# A nanobody against the helical face of HxsD

The starting design was a 123-residue nanobody set against a largely helical surface of HxsD, a His-Xaa-Ser system protein from Vibrio.

Target sequence: MDVNTSPLSFDAKIYSKDALLKASYDLAKYAVFSISMKGSDLLVSIELSSPSTNYHQLCNEFRTVVNDHELRLTIDQQTRAIKETIISAALSEAGVE

Starting design: QVQLVESGGGLVQAGGSLRLSCTASGRTSSLKGMAWFRQAPGKERDRVSAIYLRTGLPWYHDSVKGRFTISRDNAKNTVYLQMNSLKPEDTAVYYCAAAARYLMRYESDFDYWGQGTQVTVSS

All structures and binding outcomes here were predicted by computer, and none was measured. Residues are numbered sequentially along each chain, without an antibody numbering scheme.

In the binder's CDR2 loop, Tyr52, Leu57 and Trp59 gathered around target Tyr30, while Arg54, Thr55 and Gly56 made hydrogen bonds along the stretch from target Gln57 to Thr64. In CDR3, Tyr102 and Leu103 lay against target Asp26, and Arg105 reached the backbone of target Tyr25. This design was the first reference, the best so far, from which each candidate was made and against which it was judged.

## The two loops along the helices

R54K/L103R/M104L was predicted to bind worse. Binder Lys54 lost arginine's hydrogen bond to target Thr64, and binder Arg105 let go of target Tyr25. New hydrogen bonds, from binder Arg103 to Tyr25 and a backbone bond from binder Leu104 to target Lys29, apparently did not compensate.

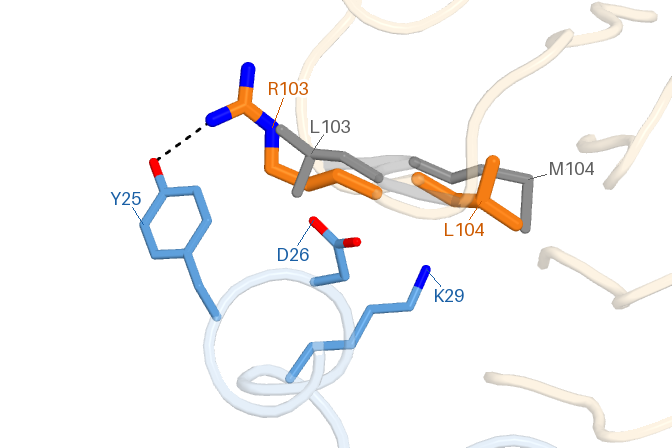
L103R/M104L near target Tyr25, Asp26 and Lys29, with old side chains gray, new ones orange and target residues blue. In every panel, a dashed line is a polar contact in that particular model; the discussion ignores those that don't recur across predictions.

The predicted effect of T55H/G56H/L103G was negative. Binder His55 added hydrogen bonds to target Asn60 and Thr64, and binder Lys32 paired with target Asp68. However, glycine removed the leucine that had covered target Tyr25 and Asp26, and binder Arg54 and Tyr102 no longer rested on Thr64. Lost packing may have outweighed the polar gains.

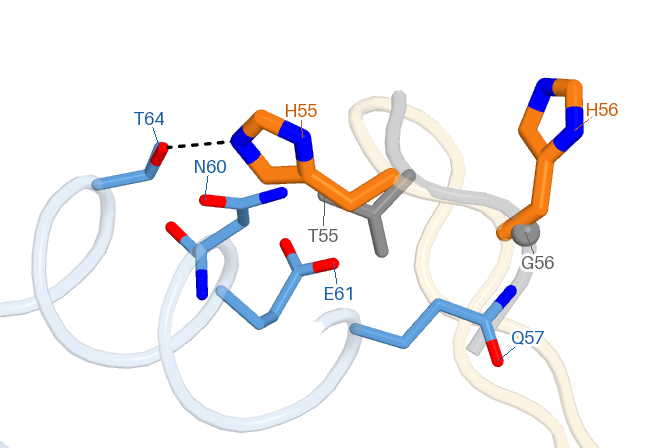
T55H/G56H beside target Gln57, Asn60, Glu61 and Thr64.

With Y52L/R54Y/T55V, predicted affinity was far lower, and the binder could not be placed reliably. The original side chains had supplied a ring against target Leu27 and Tyr30 and hydrogen bonds to target Thr64 and Glu61. Any of these could have mattered.

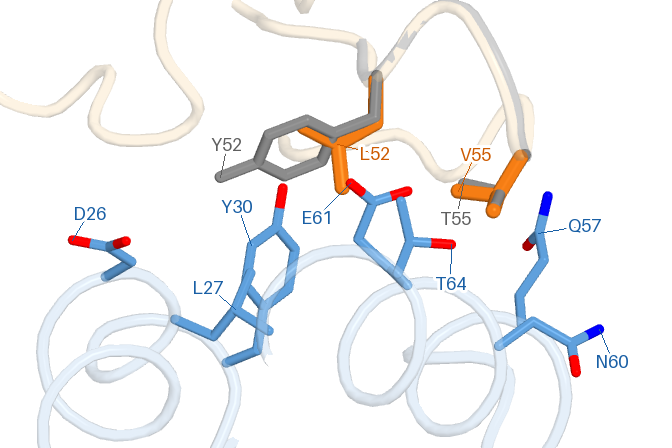
Y52L/T55V laid onto the reference pose, near target Leu27, Tyr30 and Glu61.

P58T/L103N/M104A was predicted to bind much worse, with no dependable arrangement. Binder Leu103 had lain against target Tyr25 and Asp26, whereas binder Pro58 and Met104 had only grazed the surface. Lost packing and altered loop shape were both plausible causes.

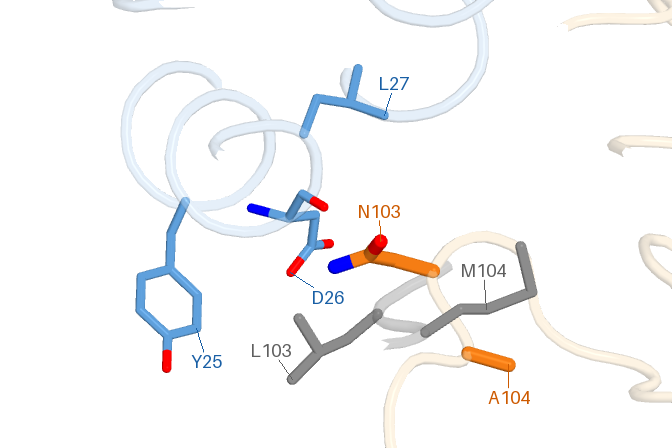
L103N/M104A with target Tyr25, Asp26 and Leu27.

G56T/W59Y/L103R had a strongly negative predicted effect and left the docking uncertain. Tyrosine offers less surface than binder Trp59 had spread over target Lys29 and Tyr30, and threonine might have strained the backbone where binder Gly56 bonded to target Gln57. No single change could be blamed.

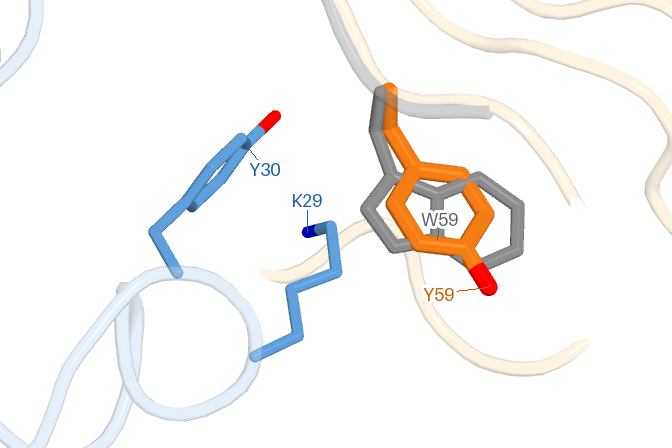
W59Y against target Lys29 and Tyr30.

Y52V alone made predicted affinity far lower. Binder Tyr52 had fitted against target Leu27, Tyr30 and Glu61, and with valine no clear binding mode emerged. A short, branched side chain probably could not span the space the ring had filled.

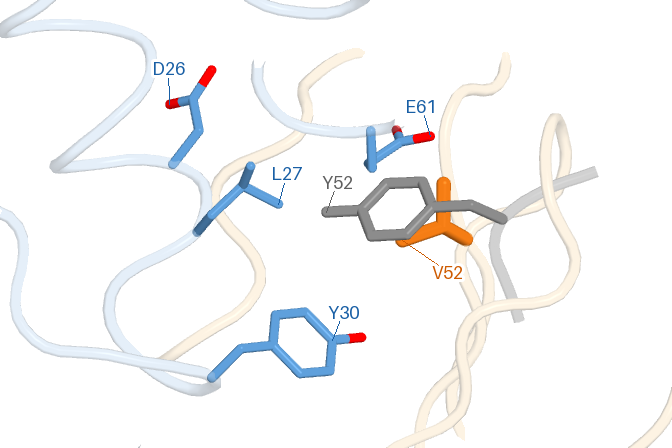
Y52V among target Asp26, Leu27, Tyr30 and Glu61.

L57Y/Y102K/L103K was predicted to bind far worse, and its placement was unresolved. It put a larger ring where binder Leu57 had nestled by target Tyr30 and Leu58, and flexible, charged lysines where CDR3 had covered target Tyr25, Asp26 and Val65. Packing may have suffered in both loops.

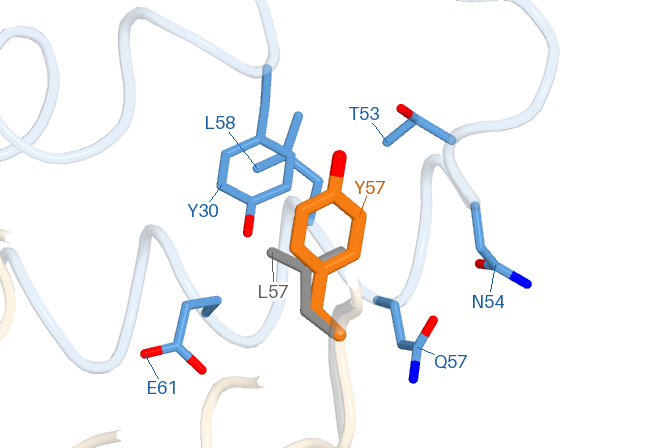
L57Y superimposed on the reference pose, near target Tyr30, Gln57 and Leu58.

For R54S/P58A/R105H, predicted affinity was much lower, without a trustworthy complex to inspect. The binder's arginines had donated hydrogen bonds to target Thr64 and the Tyr25 backbone, which the shorter replacements may have failed to reach.

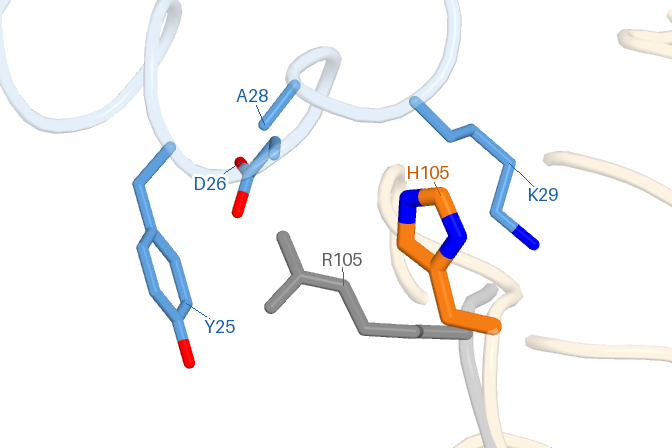
R105H laid onto the reference pose, beside target Tyr25 and Lys29.

R105H by itself was also predicted to bind far worse, so a large loss did not require the other two changes. No reliable pose remained. Histidine may have surrendered the link to target Tyr25 while offering nothing in exchange.

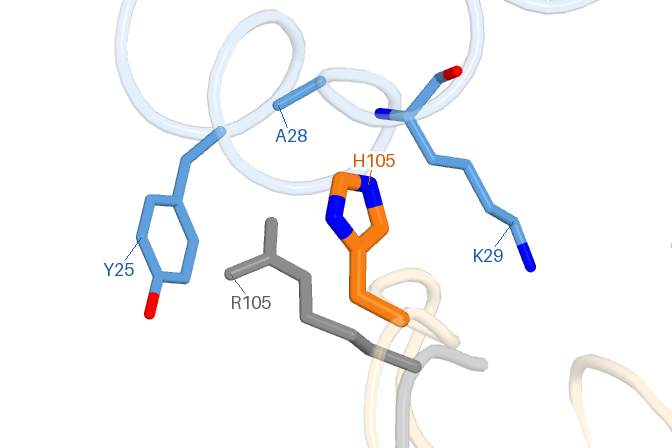
R105H near target Tyr25, Ala28 and Lys29.

The predicted effect of L57R was strongly negative, with the binder's position left in doubt. Its leucine had been surrounded by target Tyr30, Gln57, Leu58 and Glu61. Despite the nearby glutamate, this site seemed to prefer a compact nonpolar group to a long, charged one.

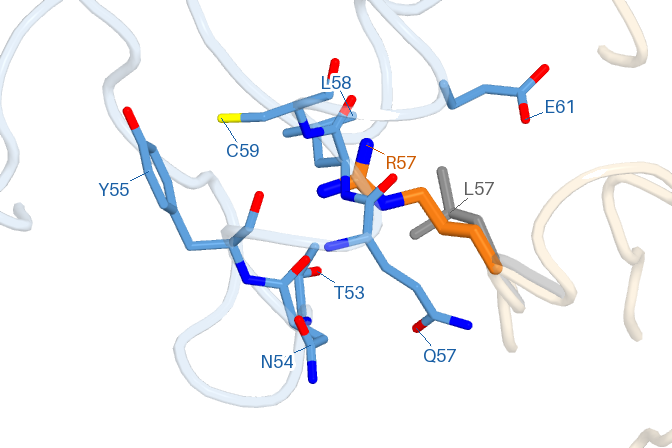
L57R overlaid on the reference pose, near target Gln57, Leu58 and Glu61.

R54F/L57S/R105Y gave far lower predicted affinity and no settled interface. Serine offers little of leucine's surface to target Tyr30 and Leu58, and both hydrogen-bonding arginines became aromatic. Their contributions could not be separated.

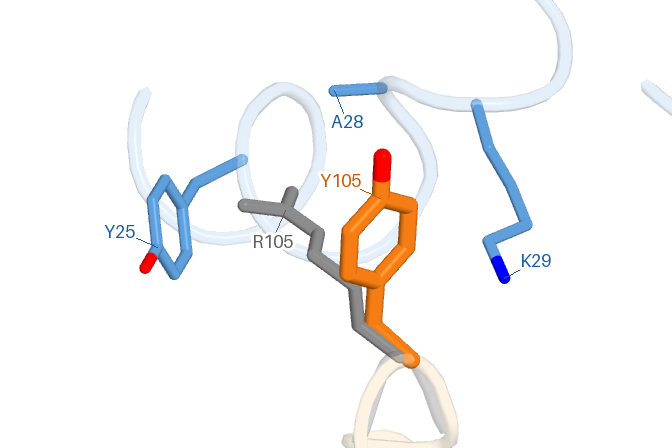
R105Y placed on the reference pose, near target Tyr25, Ala28 and Lys29.

## CDR3 beside target Asp68 and Arg72

Y102H was predicted to bind much worse. The histidine still lay against target Thr64, Val65 and Asp68 and added a hydrogen bond to Glu61, but it lost tyrosine's contact with Asp26. Binder Arg54 lost its packing on Thr64, binder Gly56 lost its bond to target Gln57, and binder Arg101 came near the similarly charged target Arg72. The smaller ring may have shifted the whole fit.

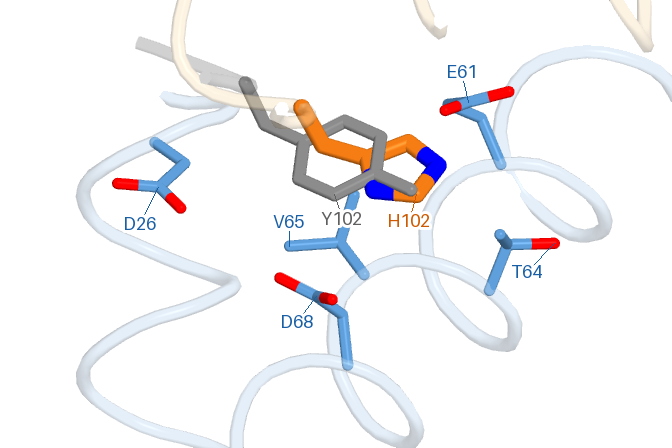
Y102H with target Asp26, Glu61, Thr64, Val65 and Asp68.

R101E was predicted to bind better and became the reference. Binder Arg101 had made no lasting contact, whereas glutamate formed a salt bridge with target Arg72. As this was the only change, matching the target's positive charge was the likely cause.

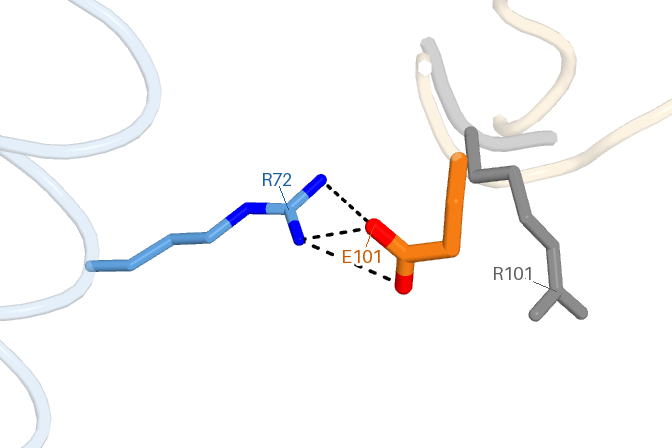
R101E beside target Arg72.

## Around target Lys29 and Tyr30

Y52F/Y102D/L103F, made with Glu101 in place, had a strongly negative predicted effect and no convincing pose. Binder Tyr102 had rested on target Asp26, Val65 and Asp68, hydrogen-bonding to the last, so an aspartate there would probably be repelled. The effects of the phenylalanines remained unknown.

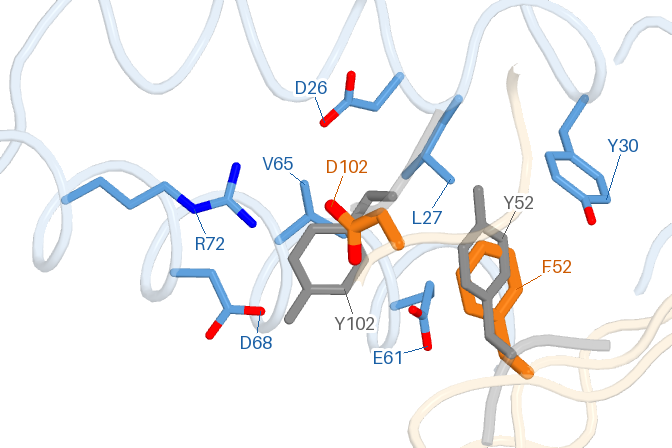
Y102D/Y52F near target Asp26, Tyr30, Val65 and Asp68.

With P58V, predicted affinity was far lower. The binder's proline had only brushed target Tyr30 and Gln57, and valine still brushed Tyr30, so the contacts did not explain the loss. Proline's constrained backbone may have helped to shape CDR2.

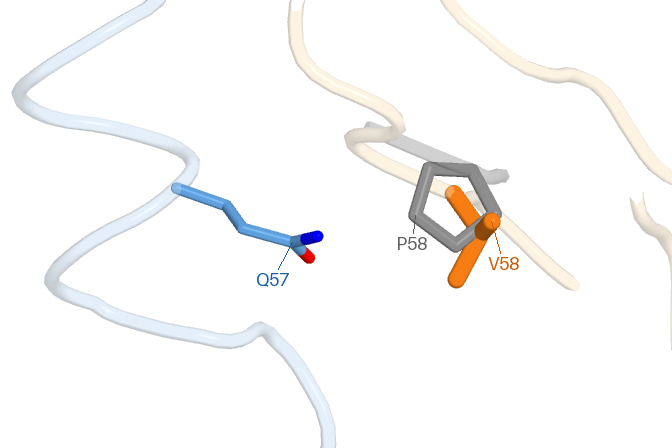
P58V near target Gln57.

K32Y/Y52K/L57Q was predicted to bind far worse and could not be positioned with confidence. Binder Lys32, in CDR1, had formed a salt bridge with target Asp68, though close to target Arg72. The candidate removed that charge and put flexible polar side chains at two packing positions around target Tyr30, all plausible costs.

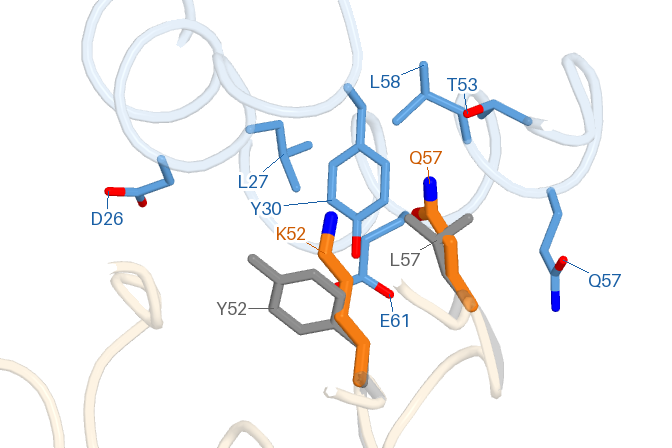
L57Q/Y52K laid onto the reference pose, near target Leu27, Tyr30 and Leu58.

The predicted effect of A100L/M104L/R105D was positive, and all three changes joined Glu101 in the reference. Binder Asp105 traded arginine's bond to the target Tyr25 backbone for a salt bridge with target Lys29. Binder Leu104 lost methionine's backbone bond to Lys29, and binder Leu100, like alanine, only skimmed target Arg72. In CDR2, Tyr52 gained a hydrogen bond to Lys29 and Pro58 a backbone bond to target Tyr30. The charge pair offered a reasonable explanation, but no candidate isolated it.

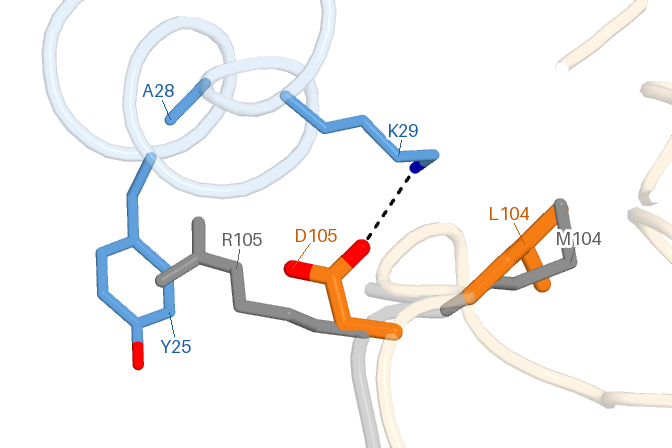
R105D/M104L beside target Tyr25, Ala28 and Lys29.

L57F/Y102R/L104N gave much lower predicted affinity and an ill-defined complex. Phenylalanine may have crowded the space by target Tyr30 and Leu58, while arginine may have matched the nearby acids without replacing tyrosine's flat packing. Binder Leu104 had made little contact.

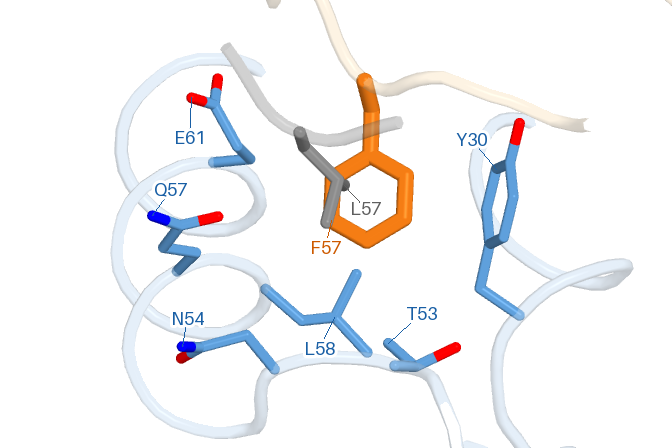
L57F among target Tyr30, Gln57, Leu58 and Glu61.

Y52Q/R54K/L100F was predicted to bind far worse. Binder Gln52 kept contact with target Glu61 but lost Leu27, Tyr30 and the hydrogen bond to Lys29, and binder Pro58 lost its bond to Tyr30. Binder Lys54 and Phe100 made the same contacts as their predecessors, which pointed to the missing ring without proving it responsible.

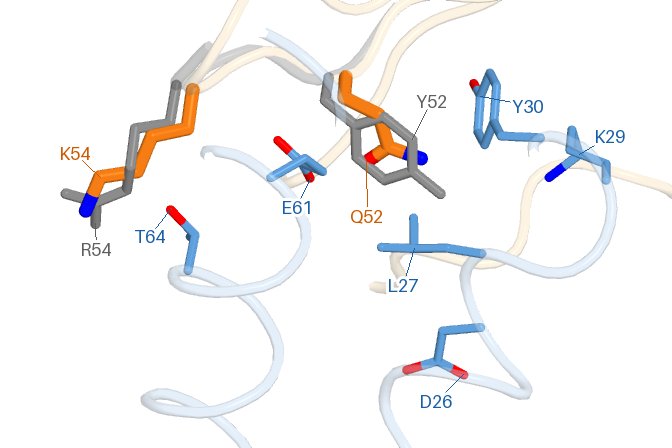
Y52Q/R54K near target Leu27, Lys29, Tyr30, Glu61 and Thr64.

## The whole interface

The best design carried A100L/R101E/M104L/R105D. It was predicted to bind far better than the starting design, with a confidently modelled interface.

Final design: QVQLVESGGGLVQAGGSLRLSCTASGRTSSLKGMAWFRQAPGKERDRVSAIYLRTGLPWYHDSVKGRFTISRDNAKNTVYLQMNSLKPEDTAVYYCAAALEYLLDYESDFDYWGQGTQVTVSS

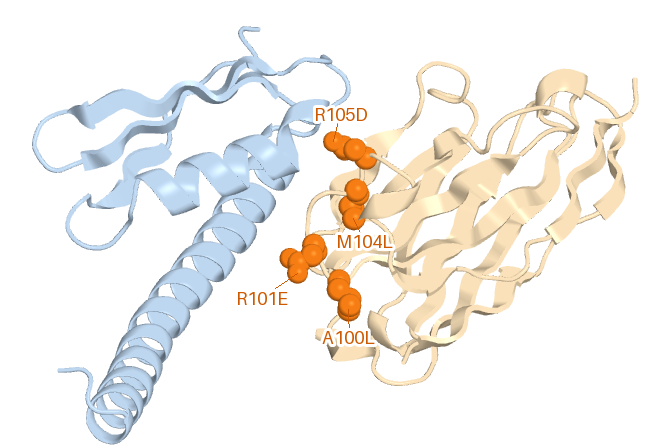
The final complex, with the target pale blue, the binder pale orange and side chains that differ from the start as orange spheres.

The predictions favored a close-fitting core on the binder: an aromatic Tyr52 against target Leu27 and Tyr30, a compact nonpolar Leu57 beside target Leu58, and Tyr102 spanning target Asp26, Val65 and Asp68. They also favored binder Pro58, perhaps for loop shape. Binder Thr55 and Gly56 supplied hydrogen bonds, and Arg54, Trp59 and Leu103 added packing, though none of these was changed alone.

Around that core, the predictions favored acidic side chains facing the target's basic ones: binder Glu101 opposite Arg72 and, less certainly because it arrived with two leucines, binder Asp105 opposite Lys29. They argued against shrinking the binder's core tyrosines, placing a charge at its position 57, replacing its Pro58 with valine, or giving up its hydrogen bond at position 105 without a new interaction in return.